# Mutating a minibinder against the sporulation protein YqfC

YqfC is a sporulation protein from Eubacteriales, and the sequence used here may represent a single domain of it. The binding site spanned several beta strands and their neighboring loops, with a mix of hydrophobic and charged side chains.

Target sequence: MFDVKISDILKRAGEDFCPSKVSLAGNRVALVEGQKGILSFSDVSVKFKMPDGTLEVSGEKLVIEEISKTAAIVSGKISGVFYER

The starting minibinder had 89 residues: MIPRYRVTLSSPDETHSAEFTLDDDTVILRNNDGNALVYAMAYPDYAQVVLRDPKTGKVVFASLAEGSYEEVTRVINGVEYTARVERLN

Predicted structure:
């Protein structure tokens, strides 16, 4: 549940709030939401186009388990998640 | 005007295609054995095409078609597949 301060920050970020979101299950699975497409991928790096930049999931033995229009699931040994503007 | 696309999966032995727009969810093209190989989806300014090896689950190609088309050829399980996405309008 967001408090009032958090909701005000989200509104100021954009008139139509469109959050990018990465959810991790340990270091083995990343759910990437709000992506606008896969820019590149390899066993060690998956990069997604995002509304305001590029999101990179880095690690080892990475696999894109699922891909849909708005979400992707990346599995493997995840070492980092990086957002580049 | 709403962008309209066609995605095609082809090999020497088979060809499959489907049309899609921003109103569609993910399009999946399967070979004759029922294996899902190509995934396509439309965004406002481009289309995503993804070619995936169904045996390993690995994506072997992913590209954003910002121009009139994108096309890739890869060997998957000994078969040469081509995935193509093209803008129709």
């Amino acid at each position: 549940m967001f408090d009032v301060k958090i909701s005000d920050i989200l509104k100021r970020a954009g008139e139509d709030f469109c959050p990018s979101k990465v959810s991790l299950a340990g270091n083995r699975v990343a759910l990437v939401e709000g992506q606008k497409g896969i820019l590149s991928f390899s066993d060690v790096s998956v990069k997604f186009k995002m509304p305001d930049g590029t999101l990179e999931v880095s690690g080892e033995k990475l696999v894109i388990e699922e891909i849909s229009k708005t979400a992707a699931i990346v599995s493997g040994k995840i070492s980092g998640v990086f957002y580049e503007r | 005007m709403i962008p309209r696309y066609r995605v095609t999966l082809s090999s020497p032995d088979e060809t499959h295609s489907a049309e899609f727009t921003l109103d569609d969810d993910t399009v999946i093209l399967r070979n004759n054995d029922g294996n899902a190989l190509v995934y396509a989806m439309a965004y406002p300014d481009y289309a995503q095409v993804v070619l995936r090896d169904p045996k390993t689950g690995k994506v072997v190609f992913a590209s954003l078609a910002e121009g009139s088309y994108e096309e890739v050829t890869r060997v998957i399980n000994g078969v040469e597949y081509t995935a193509r996405v093209e803008r129709l309008n």

A script chose the mutations and applied each set to the best design so far, which also served as the comparison. All structures and binding changes here came from a computational model, and none was observed in an experiment.

## D13→E, L64→F and E66→Q

With D13→E, L64→F and E66→Q, predicted affinity rose. Binder position 13 had no steady target contact before or after. F64 lost the leucine's contact with target G37, and Q66 gave up a salt bridge to target K49.

Elsewhere, binder A62 left target I38 and F41, but binder R52 and G57 gained hydrogen bonds to the backbone of target I64. That polar pairing may have outweighed the losses, though no single mutation could be credited. This became the best design so far.

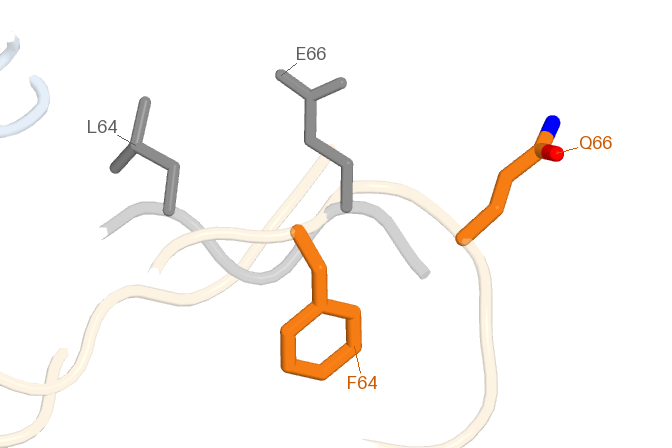
L64→F and E66→Q, with the old binder laid onto the new pose, old side chains gray and new ones orange; target residues, blue in these close-ups, are too distant to appear here. The close-ups each come from a single predicted structure, whose polar contacts are dashed; the discussion ignores those that don't recur across predictions.

## N31→R, Y46→K and Q66→E

The variant carrying N31→R, Y46→K and Q66→E underperformed badly in silico. Binder Y46 had hydrogen-bonded to the backbone of target K36 and rested against target K49, and lysine did neither. R31 and E66 found no steady partner, while binder R52 lost its hold on target I64 and E65.

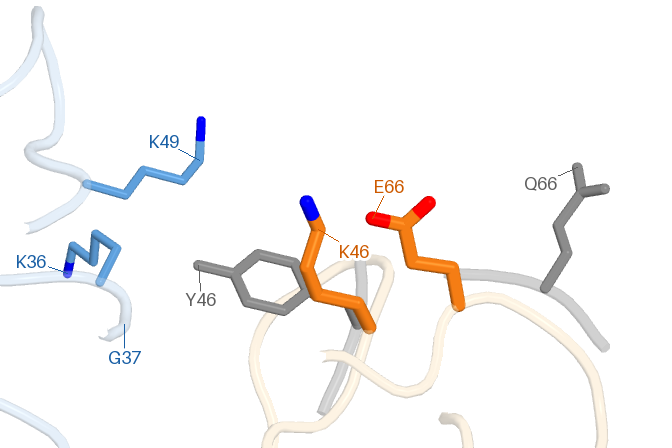
Y46→K and Q66→E, shown with target K36, G37 and K49.

## A42→I, R52→L and V59→I

Predicted affinity fell sharply with A42→I, R52→L and V59→I. Binder position 42 lost its backbone hydrogen bond to target K69. L52, whose side chain cannot donate hydrogen bonds, dropped arginine's contacts with target I64 and E65. Binder I59 still met target F41 and I64, but the nearby backbone bond from binder G57 disappeared. Lost polar anchoring was a plausible cause.

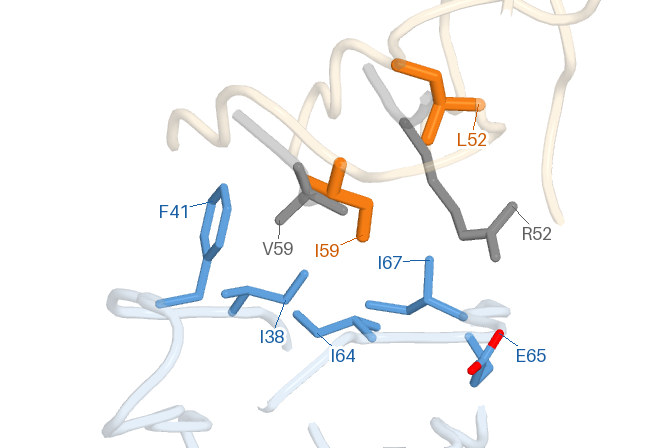
V59→I and R52→L, with target I38, F41, I64, E65 and I67.

## P3→R, T26→V and V59→I

Combining P3→R, T26→V and V59→I also lowered predicted affinity steeply. Binder position 3 made no steady contact. V26 stayed against target S68 but, lacking threonine's hydroxyl, lost the hydrogen bond to the target K69 backbone. As in the previous variant, binder I59 kept its hydrophobic partners while G57 lost its bond, hinting that the extra carbon nudged the strands apart.

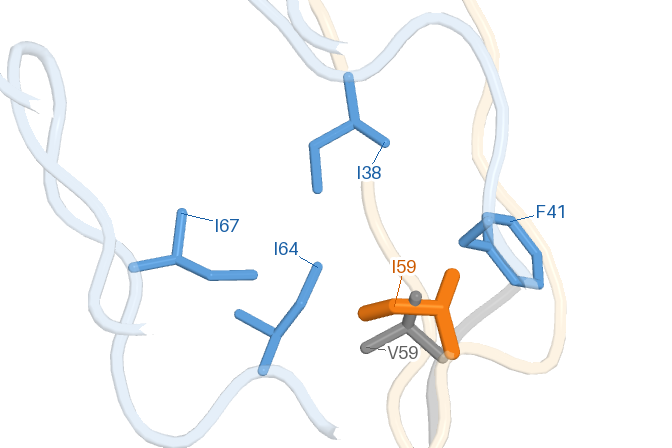
V59→I among target I38, F41, I64 and I67.

## Y46→K and F64→L

Y46→K together with F64→L outperformed the best design so far in silico. Binder K46 only grazed target K36, G37 and K49, and the restored L64 made no steady contact, so the contacts did not explain the gain. Evidently lysine at 46, part of an earlier large drop, could be tolerated. Both mutations were carried forward.

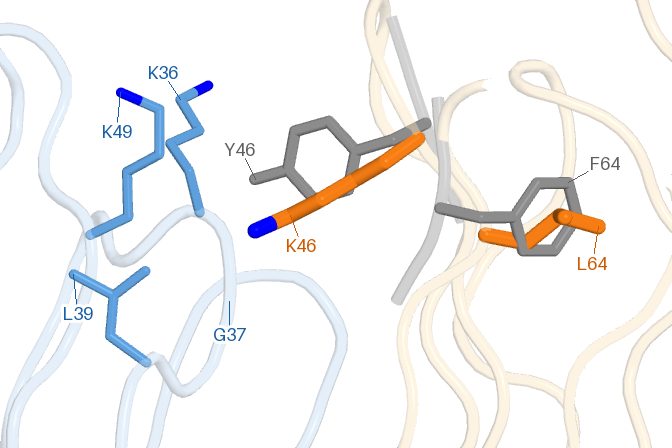
Y46→K and F64→L near target K36, G37, L39 and K49.

## D24→S, G57→I and K58→R

A large drop in predicted affinity followed D24→S, G57→I and K58→R. Binder S24 preserved the backbone bond to target K69. I57 traded glycine's backbone pairing with target I64 for contacts with target V63 and E65. Binder K58 had lain along target F41 and V63 and formed a salt bridge with target D43, whereas arginine merely brushed them. Keeping the charge did not keep the fit.

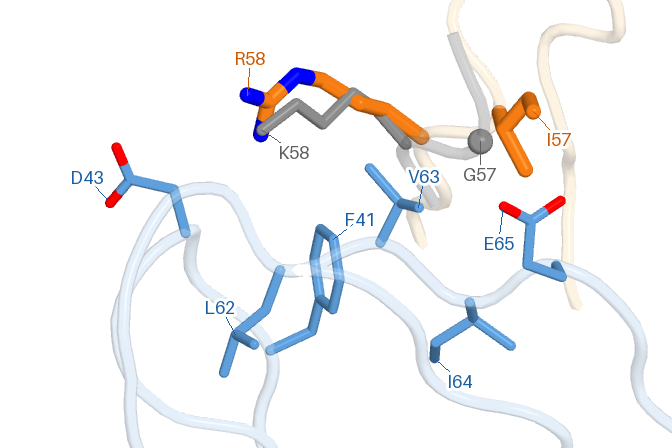
K58→R and G57→I, with target F41, D43, V63, I64 and E65.

## D24→E, K46→E and K58→D

The D24→E, K46→E and K58→D variant underperformed in silico. Binder E24 retained the backbone bond, and E46 gained a salt bridge to target K49. However, the short, negative D58 lost the bridge to target D43 and scarcely reached target F41 and V63. That loss probably cost more than the new bridge supplied.

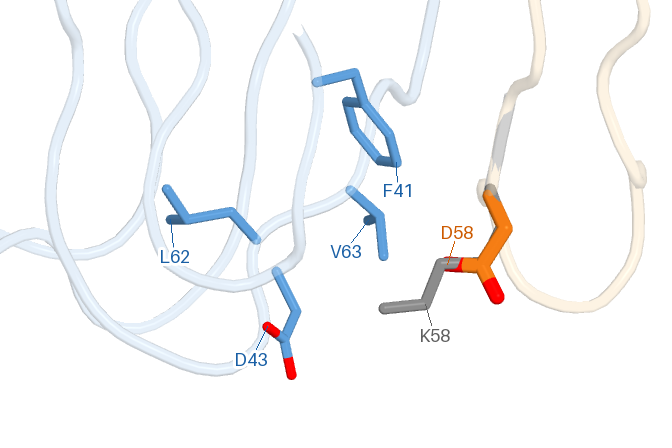
K58→D beside target F41, D43, L62 and V63.

## Y39→L, Q48→L and F61→Y

Y39→L, Q48→L and F61→Y sent predicted affinity far down, and the model could not place the binder reliably. Previously, binder Y39 had rested on target I67, F61 had covered target I38, L39 and S40, and Q48 had hydrogen-bonded to the target I38 backbone. Leucine has no amide to make that bond, which was one possible reason.

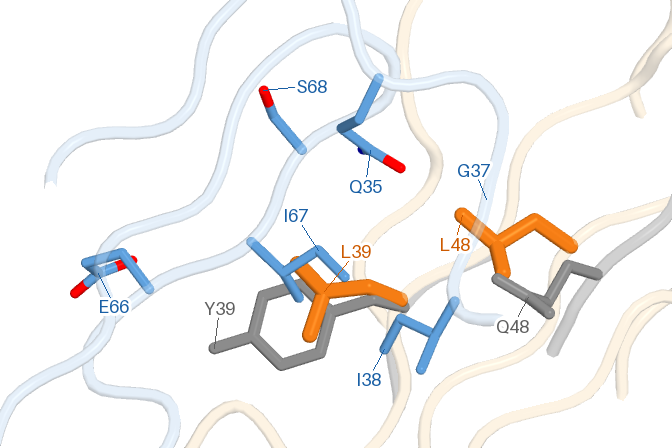
Q48→L and Y39→L laid onto the earlier design's pose, with target G37, I38, I67 and S68.

## L22→G, Y43→K and V59→A

With L22→G, Y43→K and V59→A, the design underperformed heavily in silico and had no dependable pose. Binder L22 and Y43 had both hydrogen-bonded to target K69, and the tyrosine had also lain against target K36 and G37. Lysine there would bring a positive charge near two target lysines, while alanine at binder position 59 would offer less surface to target F41 and I64.

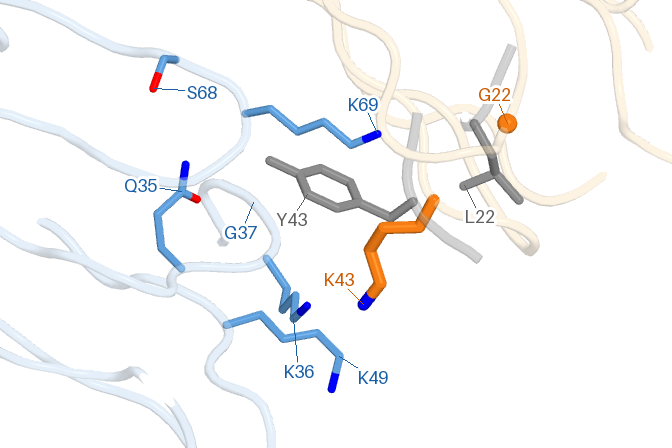
Y43→K and L22→G laid onto the earlier design's pose, near target K36, G37, S68 and K69.

## N31→R and V72→A

Predicted affinity fell a long way with N31→R and V72→A. Neither binder position touched the target steadily, yet binder R52, G57 and F61 lost contacts with target E65, I64 and I38, respectively. Any effect was presumably indirect.

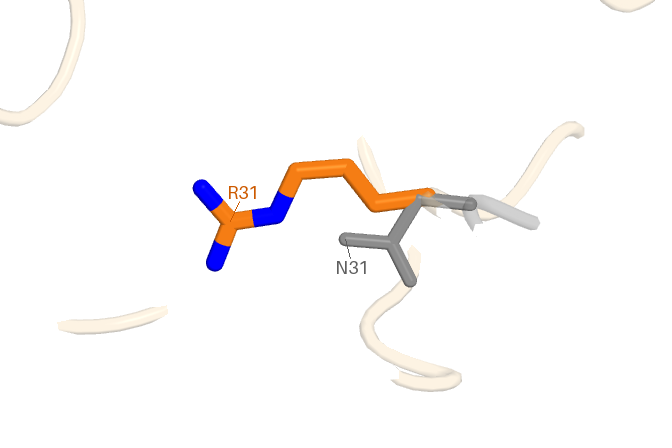
N31→R, with no target residue close enough to draw.

## Q48→L, T56→M and G57→M

The combination of Q48→L, T56→M and G57→M greatly underperformed in silico, leaving the binder's placement uncertain. Binder T56 had only skimmed target V63, but Q48 and G57 had bonded to the backbones of target I38 and I64. Removing the amide and adding bulk at the glycine may have disturbed both anchors.

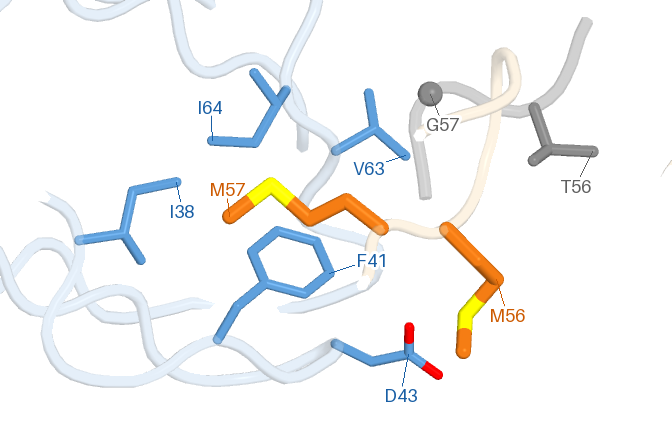
G57→M and T56→M laid onto the earlier design's pose, with target F41, D43, V63 and I64.

## T26→E, M41→W and G57→M

T26→E, M41→W and G57→M cut predicted affinity sharply, and the pose shifted. Binder W41 added target I67 to methionine's contacts with target S68 and K69. But E26 lost threonine's contacts, M57 lost the backbone pairing, and binder L22 and D24 let go of target K69. The larger side chains may have displaced the binder.

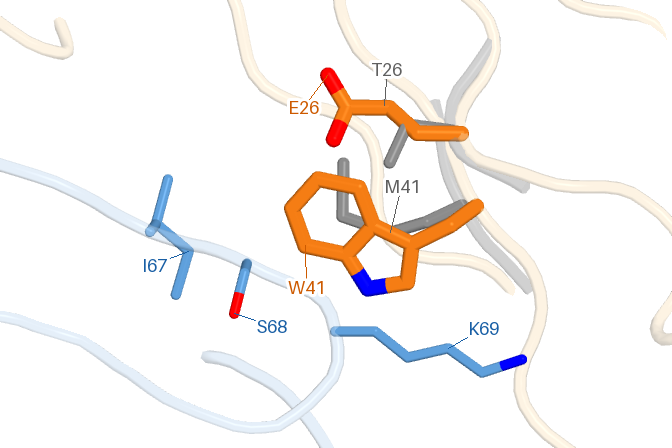
M41→W and T26→E, with the old binder laid onto the new pose beside target I67, S68 and K69.

## Q48→G, K58→Q and F61→N

After Q48→G, K58→Q and F61→N, predicted affinity was much lower. Binder G48 lost glutamine's contacts, and neutral Q58 lost the bridge to target D43. Binder N61 kept target I38 but no longer covered target L39 and S40. New hydrogen bonds from Q58 and N61 to the target backbone apparently could not compensate.

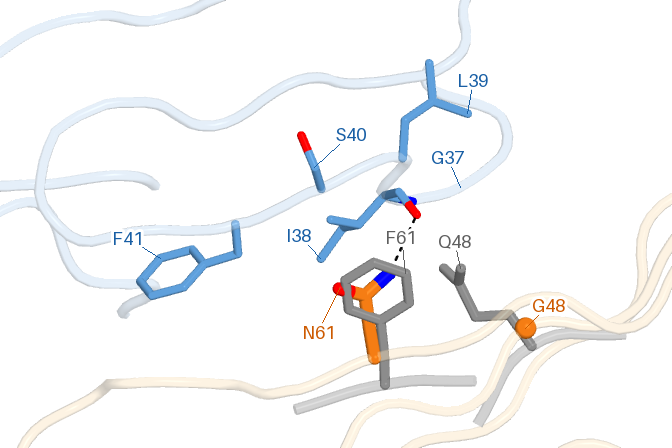
F61→N and Q48→G along target G37, I38, L39, S40 and F41.

## A42→K and V59→F

The pair A42→K and V59→F underperformed by a wide margin in silico. Binder K42 kept its backbone bond to target K69, and F59 reached target I38 as well as F41 and I64. The contacts alone did not explain the drop, although the ring may have been too large for that spot.

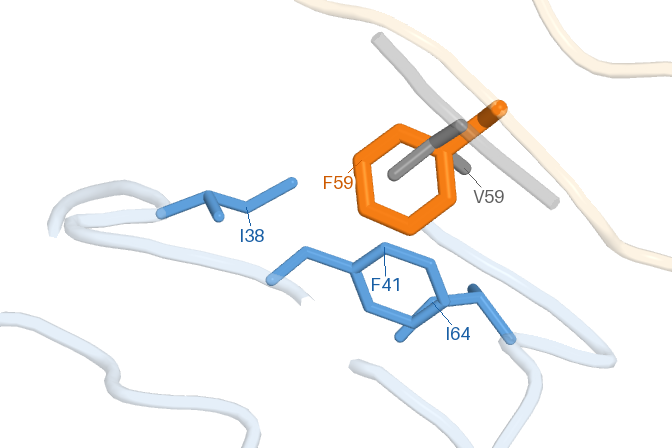
V59→F against target I38, F41 and I64.

## Y39→Q, Y43→V and K46→R

Predicted affinity plunged with Y39→Q, Y43→V and K46→R. Binder Q39 exchanged packing against target I67 for a hydrogen bond to its backbone. V43 reached only target K36, and R46 sat near the like charge of target K49. Binder positions 26, 42 and 43 all lost their bonds to target K69, suggesting that this end of the interface had loosened.

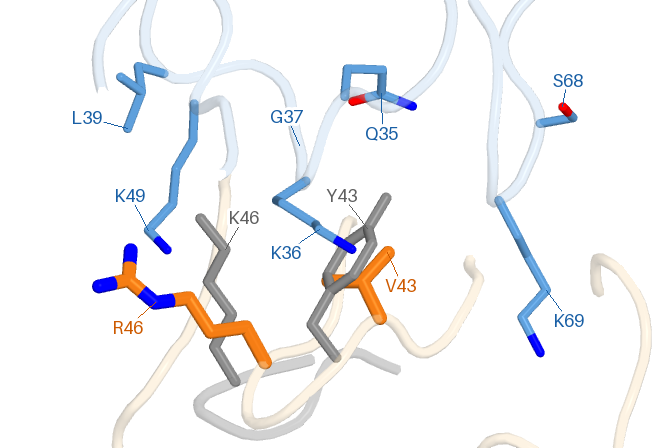
Y43→V and K46→R, with target K36, G37, K49 and K69.

## N31→R, V60→T and V72→A

The variant with N31→R, V60→T and V72→A outperformed in silico, and all three mutations were kept. None of these binder positions contacted the target steadily. Since N31→R and V72→A alone had fared far worse on the same parent, V60→T made the difference in this background. Threonine resembles valine in shape but is more polar. It may have influenced the strand carrying binder K58, V59 and F61, though the contacts revealed no mechanism.

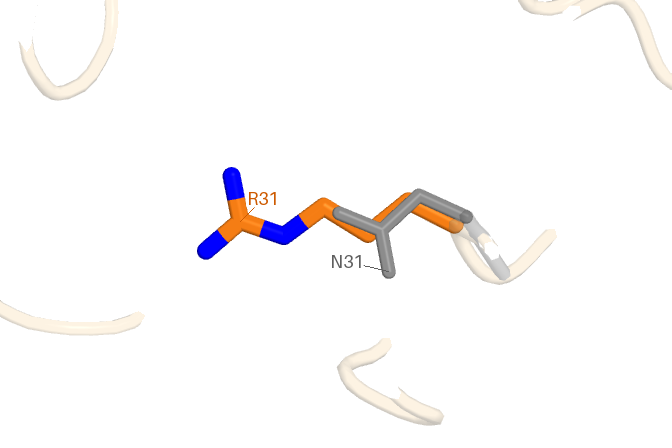
N31→R, with the target too far away to be drawn.

## Y39→F, Q66→E and V75→E

Y39→F, Q66→E and V75→E left predicted affinity essentially unchanged. Binder F39 rested on target I67 as tyrosine had, suggesting that the hydroxyl was dispensable. Binder positions 66 and 75 remained without steady partners. The mutations were not adopted.

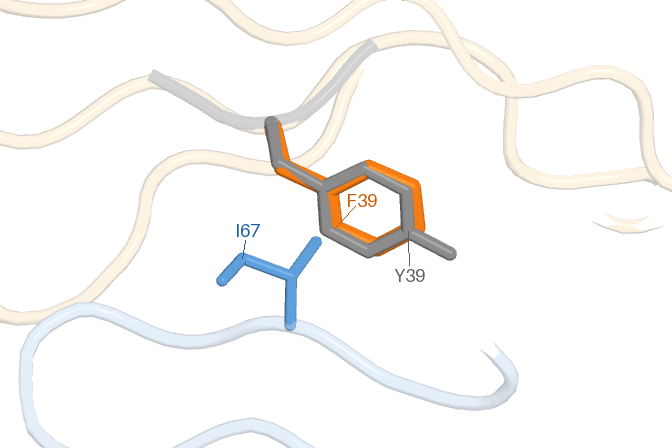
Y39→F next to target I67.

## Y39→Q, R52→K and G57→F

Y39→Q, R52→K and G57→F brought a severe fall in predicted affinity, with no trustworthy pose. Binder R52 had bonded to the backbones of target I64 and E65 and formed a salt bridge with E65, a network that lysine would struggle to match. The variant also removed the binder's ring from target I67 and added one at the backbone-pairing glycine.

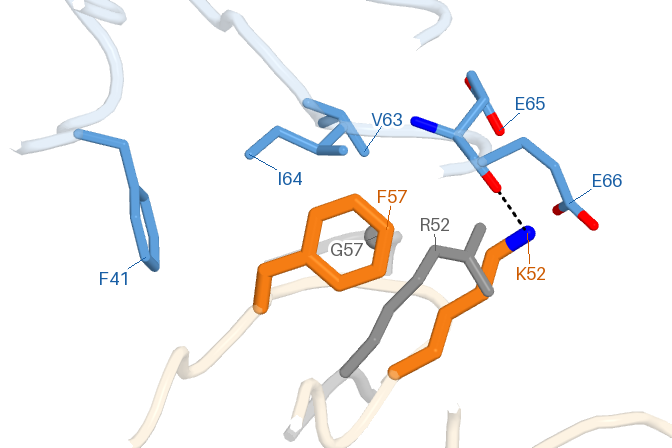
R52→K and G57→F laid onto the earlier design's pose, with target F41, V63, I64 and E65.

## D25→Q, T26→S and Q48→F

With D25→Q, T26→S and Q48→F, the design greatly underperformed in silico and could not be positioned with confidence. Binder D25 had hardly touched target K69, and serine retained T26's hydroxyl. Losing Q48's bond to target I38 was the likeliest cause, as every variant replacing that glutamine fared far worse, though it was never changed alone.

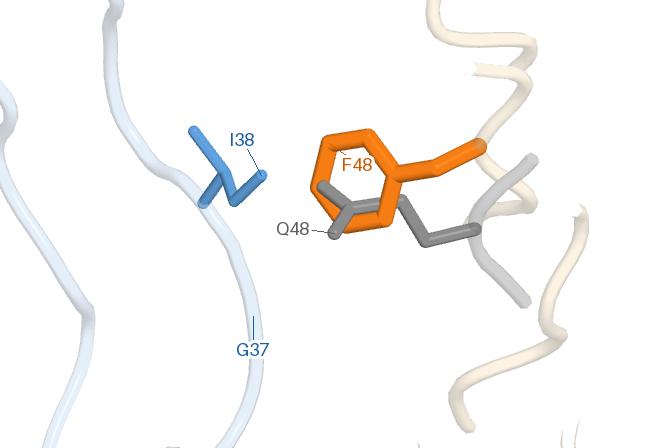
Q48→F laid onto the earlier design's pose, beside target G37 and I38.

## The final design

The best design overall was the N31→R, V60→T and V72→A variant, which also inherited D13→E, Y46→K and E66→Q. It far outperformed the starting binder in silico, with a confidently predicted interface.

Final sequence: MIPRYRVTLSSPEETHSAEFTLDDDTVILRRNDGNALVYAMAYPDKAQVVLRDPKTGKVTFASLAQGSYEEATRVINGVEYTARVERLN

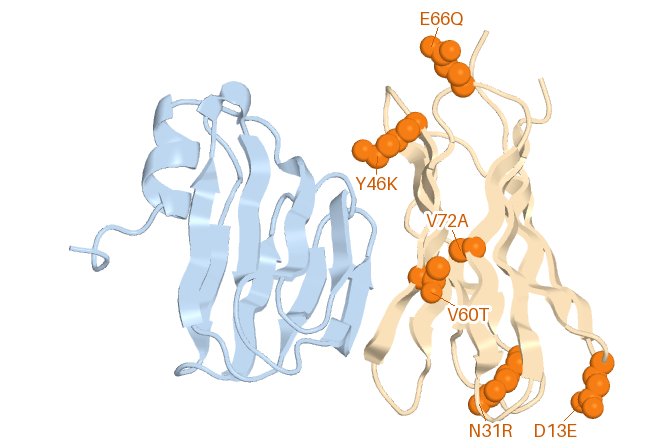
The final complex, with the target pale blue, the binder pale orange and the side chains that differ from the start as orange spheres.

## What YqfC wants from a binder

The predictions favored hydrogen bonds to the target's backbone across the site. Binder L22, D24, T26, A42 and Y43 gathered around target K69, Q48 bonded to target I38, and R52 and G57 held target I64. That argued for threonine at 26, tyrosine at 43, glutamine at 48, arginine at 52 and glycine at 57.

Between these anchors, the model preferred well-fitted hydrophobic groups: an aromatic ring at binder position 39 for target I67, methionine at 41 for target S68 and K69, valine at 59 for target F41 and I64, and phenylalanine at 61 over target I38 to S40. Binder K58 suited its spot by combining a long nonpolar stem with a charge for target D43. Binder D45 paired with target K49, and threonine at 60 helped without a steady contact.

The predictions disfavored adding bulk at binder position 57, resizing V59 and trading polar anchors for hydrophobic side chains. Because mutations came in groups, most of these preferences remained inferences. The gains came from changes that left the main anchors in place.